The target is a peptidase A2 domain-containing protein from Bacillota, possibly a single domain of it.

Target sequence: MNIHMEDGLPIVSVSLGYKGRILILNNVLLDTGCSNTIFDTDEVEEVGLIIDRKNGRPTRMYGVGGESELCFEQTIRDLEIDNFLLDSFQLQLGITKETYGFNGILGIDFMIKSGLVIDLKEKTAYRK

Starting nanobody, numbered sequentially: QVQLVESGGGLVQPGGSLRLSCAASGFTFSTYIMGWFRQDPGKEREFVAALSGNGGTAAYADSVKGRFTISRDNAKNTLYLQMNNPKPEDTAVYYCARQRSRTFVSSADEYDYWGQGTQVTVSS

A model of the two together, with the target as the first chain:
């Protein structure tokens, strides 16, 4: 992934694969201070990532500057983020574009699971 | 007038390698998601790969993951497909395409301009 600095924040694009559909999601914040990955529900609905009102649960996700976002957390099976397949993943969905101006946040959960290496000097992120 | 011109196709042995190129003109190349598709005679075009405008994010069809690599050189307005370890089922006409607007990349309907194609034949 190439990192673009926007107002001092690291912004990336990611590929998302789900149910045989693939999109490239731009304007995603790369945030080591965020425990959980969240995507903007309007931006990802095309691949079928929608809030599960039956089995999802409301929660709060805390991000840059200590602000929080009310979102829904649900287990997603066979989600692919940046060509890395997640058999089972606790994904959060919320209105991050309206609230923070990002289409999503890649959090520590994905970074650990994928083995992501962040090179801030070269402005790249890659998997080992 | 948007133009996309593929080159680099030909005959390749299984397990070999081949690199396809797509020369782009008539638009601001670096701002567009670009894709590769392929088509067998009598079948619909199949998604192969897509790449973000800055070249930092790639998406691949499952059938080519780990074997094919999409890349671009924005200074040369050129898109590439590196085909490693090709298989007979990779035999097809390969098309370069410009994505219409946005996020969904795996459907041919989301691409507004197409090259004329380059034939790749993997010997059996």
């Amino acid at each position: 992934m190439n990192i673009h600095m926007e107002d001092g924040l690291p912004i990336v694009s990611v590929s998302l694969g789900y149910k045989g559909r693939i999109l490239i999601l731009n304007n995603v914040l790369l945030d080591t201070g965020c425990s959980n990955t969240i995507f903007d529900t309007d931006e990802v609905e095309e691949v079928g990532l929608i809030i599960d009102r039956k089995n999802g649960r409301p929660t709060r996700m805390y991000g840059v500057g200590g602000e929080s976002e009310l979102c829904f957390e649900q287990t997603i099976r066979d989600l692919e983020i940046d060509n890395f397949l997640l058999d089972s993943f606790q994904l959060q969905l919320g209105i991050t574009k309206e609230t923070y101006g990002f289409n999503g946040i890649l959090g520590i959960d994905f970074m650990i699971k994928s083995g992501l290496v962040i090179d801030l000097k070269e402005k790249t992120a890659y998997r080992k | 007038q948007v133009q996309l011109v593929e080159s680099g196709g030909g005959l390749v042995q299984p397990g070999g390698s081949l690199r396809l190129s797509c020369a782009a003109s008539g638009f601001t190349f670096s701002t567009y998601i670009m894709g590769w598709f392929r088509q067998d005679p009598g079948k619909e075009r199949e998604f192969v790969a897509a790449l973000s405008g800055n070249g930092g994010t790639a998406a691949y069809a499952d059938s080519v993951k780990g074997r094919f690599t999409i890349s671009r050189d924005n200074a040369k307005n050129t898109l590439y497909l590196q085909m490693n370890n090709p298989k007979p089922e990779d035999t097809a006409v390969y098309y370069c395409a410009r994505q219409r607007s946005r996020t969904f990349v795996s459907s041919a309907d989301e691409y507004d301009y197409w090259g004329q194609g380059t034939q790749v034949t993997v010997s059996s």

None of these binders has been made or tested; all structures and binding effects are computed.

## Variant 1: Thr103Asn

Problem: What is the expected binding outcome of Thr103Asn, in the binder's CDR3?

Solution: Probably much improved binding. Threonine makes only a backbone hydrogen bond with target Ile24. Asparagine keeps it, rests against target Leu23, and hydrogen-bonds to target Glu43, including its backbone. The longer amide side chain plausibly reaches partners that threonine cannot. This variant becomes the baseline.

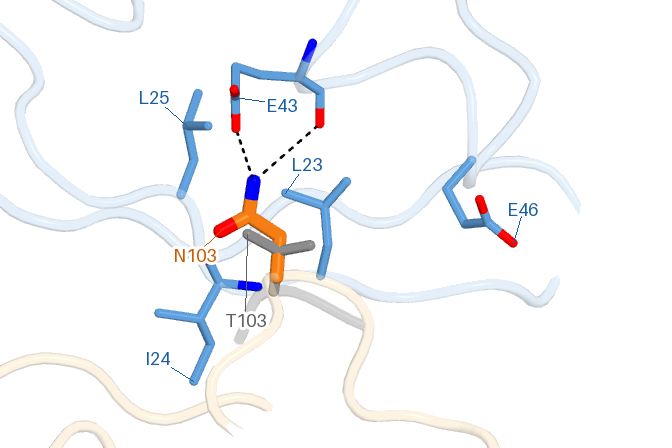
Thr103Asn, with the old side chain gray, the new one orange, and target residues including Leu23, Ile24 and Glu43 blue. Dashes in these pictures mark polar contacts in a single prediction; only those that persist from model to model count as bonds in the text.

## Variant 2: Val105Thr

Problem: True or false: compared with the baseline, Val105Thr in CDR3 changes predicted binding very little.

Solution: False; it deteriorates sharply. Valine lies against target Ile22, Leu23 and Ile24 and shares a backbone hydrogen bond with Ile22. With threonine, the binder cannot be placed reliably. The shapes are similar, so this greasy patch probably disfavors a hydroxyl. Valine stays.

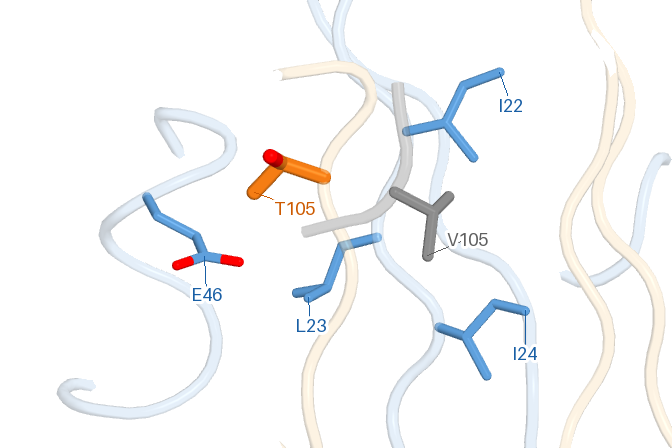
Val105Thr beside target Ile22, Leu23 and Ile24.

## Variant 3: Phe104Leu

Problem: Does Phe104Leu, in CDR3, bring about stronger predicted binding than the baseline's?

Solution: Yes, stronger binding is predicted. Phenylalanine touches target Arg21 and Glu46. Leucine keeps only Arg21, while the binder's Arg102 gains a salt bridge with Glu46. Removing the ring may give that pair room to meet. Leu104 joins the baseline.

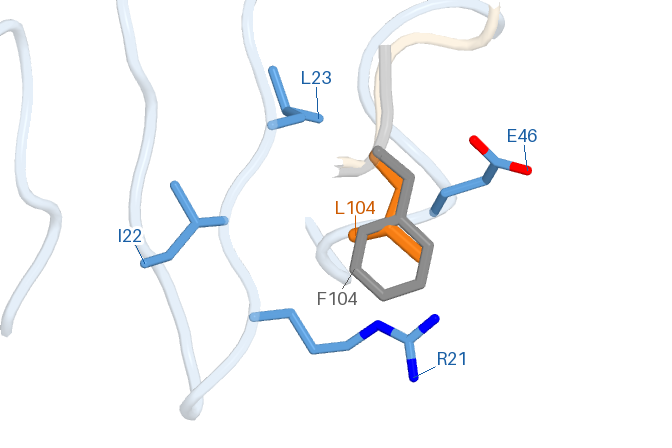
Phe104Leu with target Arg21, Leu23 and Glu46.

## Variant 4: Ser52Asn

Problem: Is predicted binding enhanced by Ser52Asn, in CDR2?

Solution: No, it is greatly diminished. Serine only grazes target Ile24, and asparagine finds no lasting partner. The binder repositions, gaining some CDR3 contacts, but its Ile33 leaves target Ile24 and its Thr57 leaves target Ser13. The larger side chain may not fit the original arrangement. Serine stays.

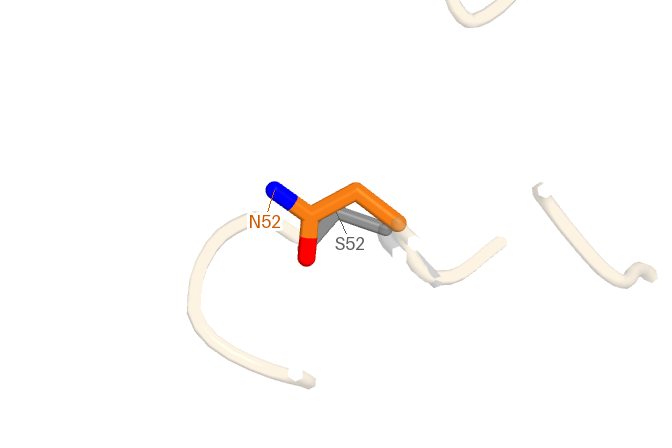
Ser52Asn, with the old binder laid onto the new pose and no target residue near enough to draw.

## Variant 5: Asn54Asp

Problem: Label the CDR2 variant Asn54Asp as a predicted gain, loss or neutral change in binding.

Solution: A large gain. Asparagine has no consistent contact, whereas aspartate nestles against target Asn2 and His4 and hydrogen-bonds to His4. Its carboxylate is probably the better acceptor for histidine. The binder's Leu104 also gains contact with target Leu23. Asp54 joins the baseline.

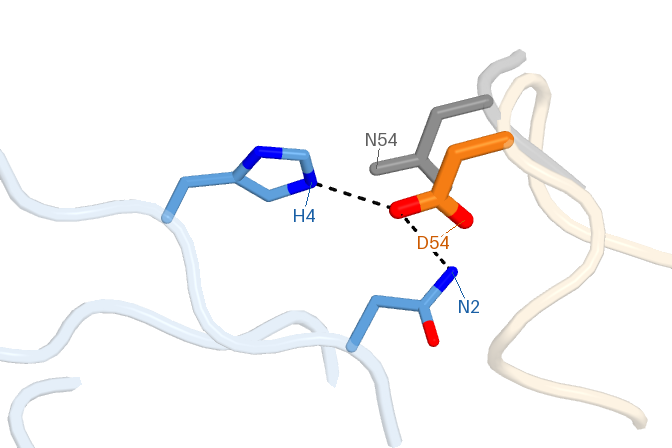
Asn54Asp with target Asn2 and His4.

## Variant 6: Ser106Asn

Problem: What is the expected binding outcome of Ser106Asn, in CDR3?

Solution: Probably unchanged binding. Both residues touch target Arg21 and Ile22 and hydrogen-bond to the Ile22 backbone. Asparagine adds a bond to target Gly20 but loses serine's backbone-to-backbone bond with Ile22. The binder's Leu104 gains contacts while its Ala59 and Asn103 lose some, so the changes may cancel. The baseline keeps serine.

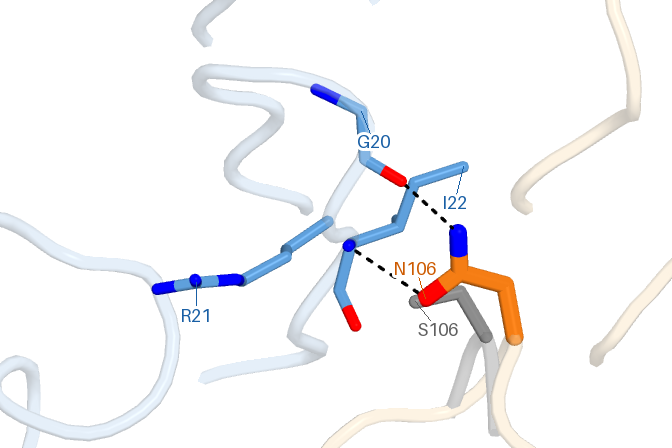
Ser106Asn with target Gly20, Arg21 and Ile22.

## Variant 7: Ser106Trp

Problem: True or false: compared with the baseline, Ser106Trp changes predicted binding very little.

Solution: False; it deteriorates. Tryptophan still touches target Arg21 and Ile22 but forms neither of serine's hydrogen bonds with Ile22. The binder's Asn103 also loses its bond to the backbone of target Glu43. Bulk apparently cannot replace these polar links, and the substitution is dropped.

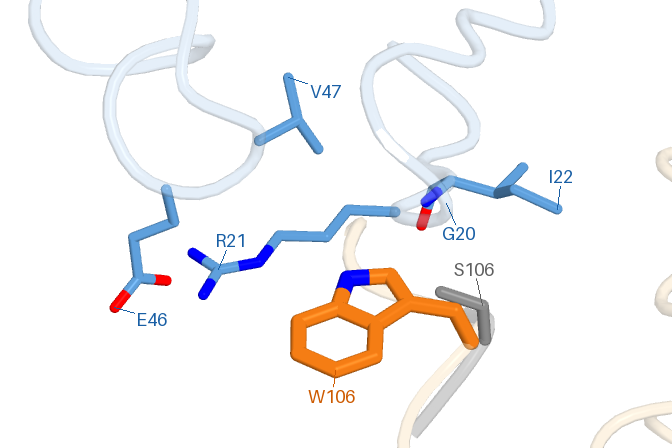
Ser106Trp with target Gly20, Arg21, Ile22 and Glu46.

## Variant 8: Ala58Leu

Problem: Does Ala58Leu, in CDR2, bring about stronger predicted binding than the baseline's?

Solution: No, it weakens greatly. Alanine's backbone hydrogen-bonds to target Asn83, whereas leucine merely brushes target Ile24. The binder settles differently, and its Asp54 loses contact with target Asn2 and its bond to His4. A new salt bridge from binder Arg102 to target Glu43 does not compensate. Leucine is probably too large here, and alanine stays.

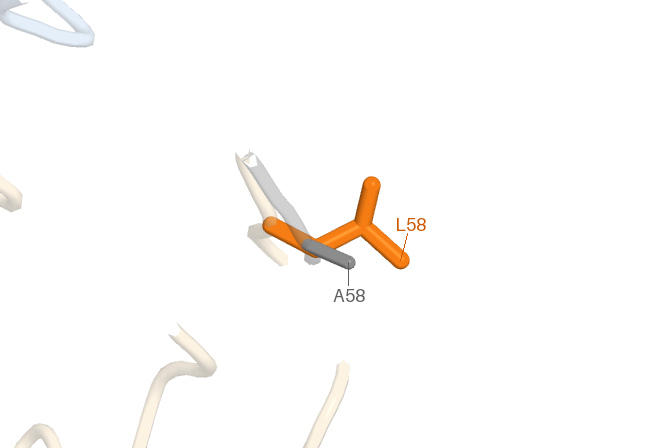
Ala58Leu, with the old binder laid onto the new pose and no target residue near enough to draw.

## Variant 9: Val105Trp

Problem: Is predicted binding enhanced by Val105Trp?

Solution: No, it is severely diminished. Valine's fit against target Ile22, Leu23 and Ile24 gives way to a complex with no dependable arrangement. Threonine suggests that polarity is unwelcome here, and tryptophan suggests a size limit as well. The baseline stands.

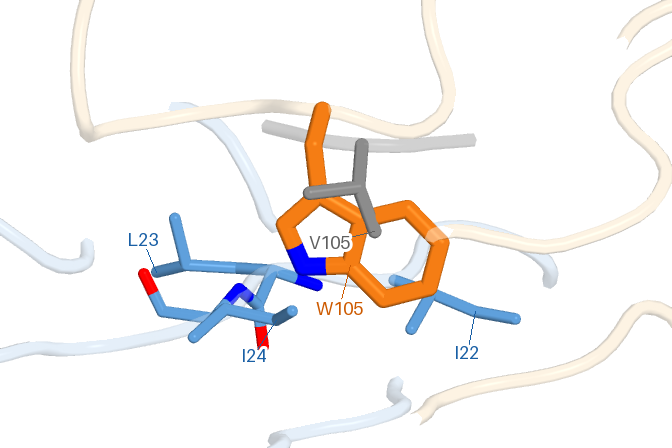
Val105Trp beside target Ile22, Leu23 and Ile24.

## Variant 10: Ser106Ala

Problem: Label Ser106Ala as a predicted gain, loss or neutral change in binding.

Solution: A loss. Alanine touches target Ile22 but gives up Arg21 and both hydrogen bonds. Contacts elsewhere change much as they do with asparagine, so the local loss is the likelier cause. Serine and asparagine bond to the target's backbone, while alanine and tryptophan do not. Serine stays.

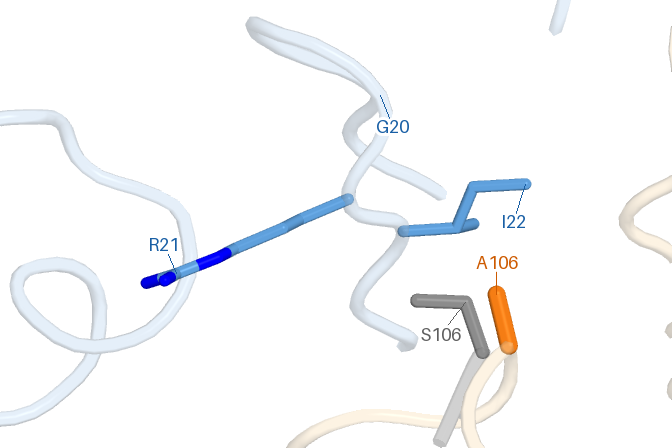
Ser106Ala with target Gly20, Arg21 and Ile22.

## Variant 11: Asn103Asp

Problem: What is the expected binding outcome of Asn103Asp?

Solution: Probably diminished binding. Asparagine's hydrogen bonds with target Ile24 and Glu43 disappear, leaving aspartate in faint contact with target Leu23 and Ile24. Aspartate's side chain has no hydrogen to donate, and its charge likely repels Glu43. The baseline keeps asparagine.

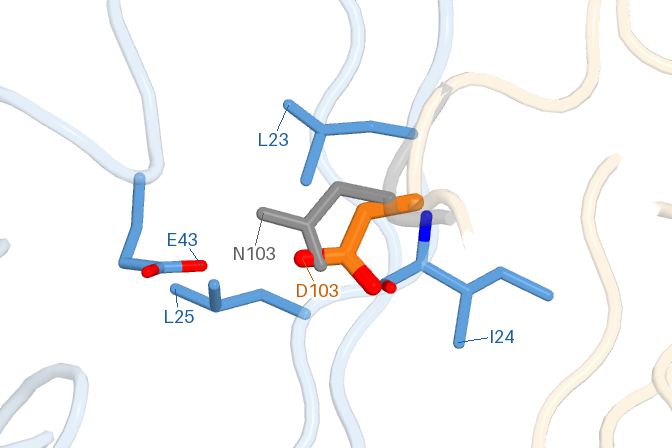
Asn103Asp with target Leu23, Ile24 and Glu43.

## Variant 12: Gly56Ser

Problem: True or false: compared with the baseline, Gly56Ser in CDR2 changes predicted binding very little.

Solution: False; it deteriorates. Glycine shares a backbone hydrogen bond with target Met1. Serine instead leans on target Asn2, and the binder's Asp54 loses its Asn2 contact and His4 bond. Even a small side chain may crowd this loop, so glycine stays.

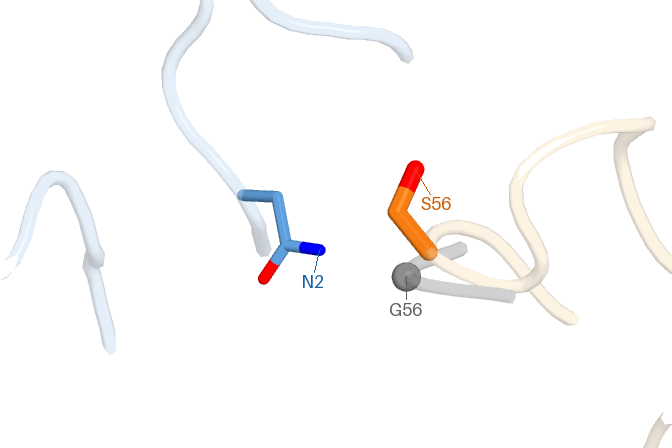
Gly56Ser with target Asn2.

## Variant 13: Val105Phe

Problem: Does Val105Phe bring about stronger predicted binding than the baseline's?

Solution: No, it weakens drastically. Where valine sits against target Ile22, Leu23 and Ile24, phenylalanine leaves the binder's placement uncertain. Being nonpolar is apparently insufficient: the side chain probably must be compact too. Valine remains.

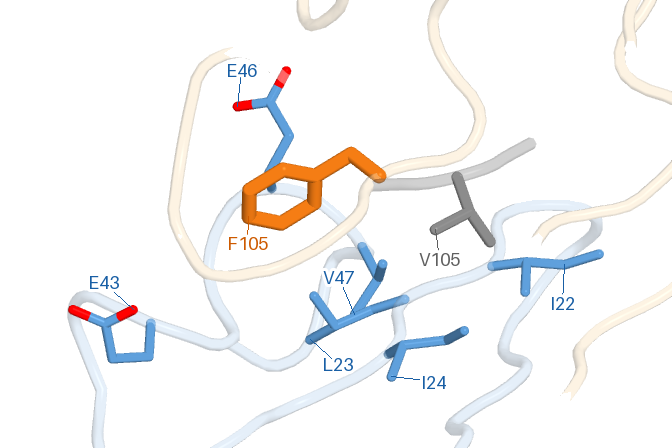
Val105Phe beside target Ile22, Leu23, Ile24 and Glu46.

## Variant 14: Asp54Thr

Problem: Is predicted binding enhanced by Asp54Thr?

Solution: No, it is greatly diminished. Aspartate engages target Asn2 and His4, but threonine yields no trustworthy complex. Losing the carboxylate may contribute, yet uncharged asparagine allows a complex earlier on. Threonine's branching might also disturb the loop, though the contacts cannot settle this. Aspartate stays.

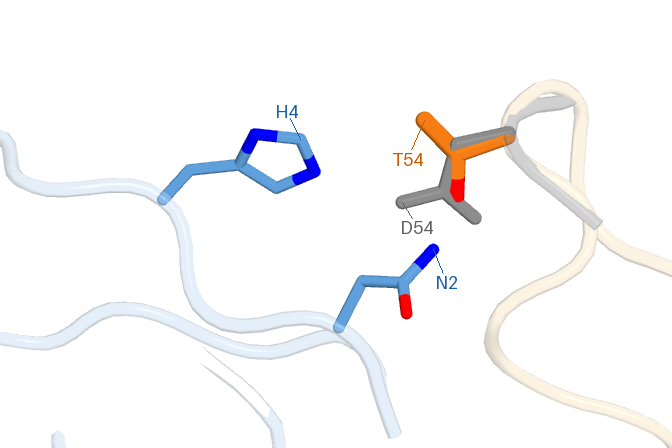
Asp54Thr, with the variant laid onto the earlier design's pose beside target Asn2 and His4.

## Variant 15: Ser52Ala

Problem: Label Ser52Ala as a predicted gain, loss or neutral change in binding.

Solution: Neutral. Serine skims target Ile24, and alanine skims both Ile24 and Ser13. The binder's Asp54 gains a backbone hydrogen bond to target Asn2, without clear benefit. Considering the asparagine result, smallness seems to matter more here than the hydroxyl. The baseline is unchanged.

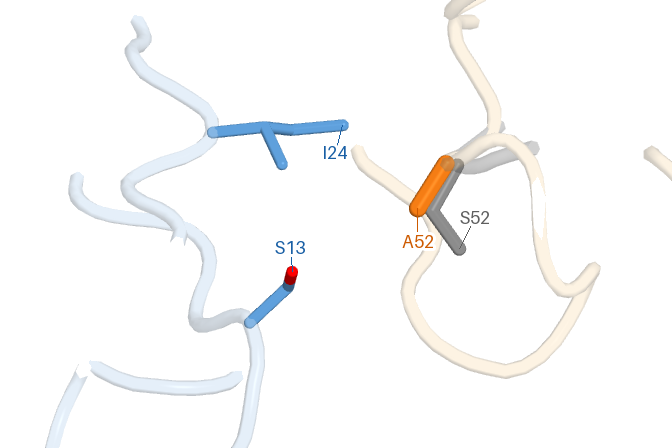
Ser52Ala with target Ser13 and Ile24.

## What the predictions favor

The best design is Variant 5, which carries Thr103Asn, Phe104Leu and Asn54Asp. It has a confidently modelled interface and is predicted to bind far better than the starting nanobody.

Its sequence: QVQLVESGGGLVQPGGSLRLSCAASGFTFSTYIMGWFRQDPGKEREFVAALSGDGGTAAYADSVKGRFTISRDNAKNTLYLQMNNPKPEDTAVYYCARQRSRNLVSSADEYDYWGQGTQVTVSS

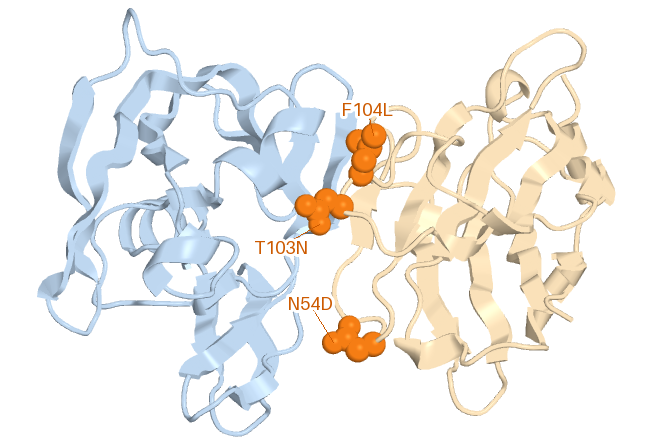
The whole final complex, with the target pale blue, the binder pale orange, and the side chains at binder positions 54, 103 and 104 as orange spheres.

The predictions favor a CDR3 that runs along the target strand from Arg21 to Ile24, sharing backbone hydrogen bonds with it. Binder position 105 wants compact, nonpolar valine. Position 103 favors a neutral amide that bonds to target Glu43, position 104 prefers leucine to phenylalanine, and position 106 suits serine or asparagine bonding to the target's backbone.

In CDR2, the predictions favor aspartate at 54, facing target His4, with small residues nearby: serine or alanine at 52, glycine at 56 and alanine at 58. Other modelled contacts, never varied, include binder Ile33 with target Ile24, Phe47 with Ile22, Thr57 with Ser13 through Ser15, and the salt bridge from Lys65 to Glu80.

The predictions argue against a hydroxyl or aromatic ring at binder position 105, negative charge at 103, losing the hydrogen bonding at 106, threonine at 54, and larger side chains at 52, 56 or 58.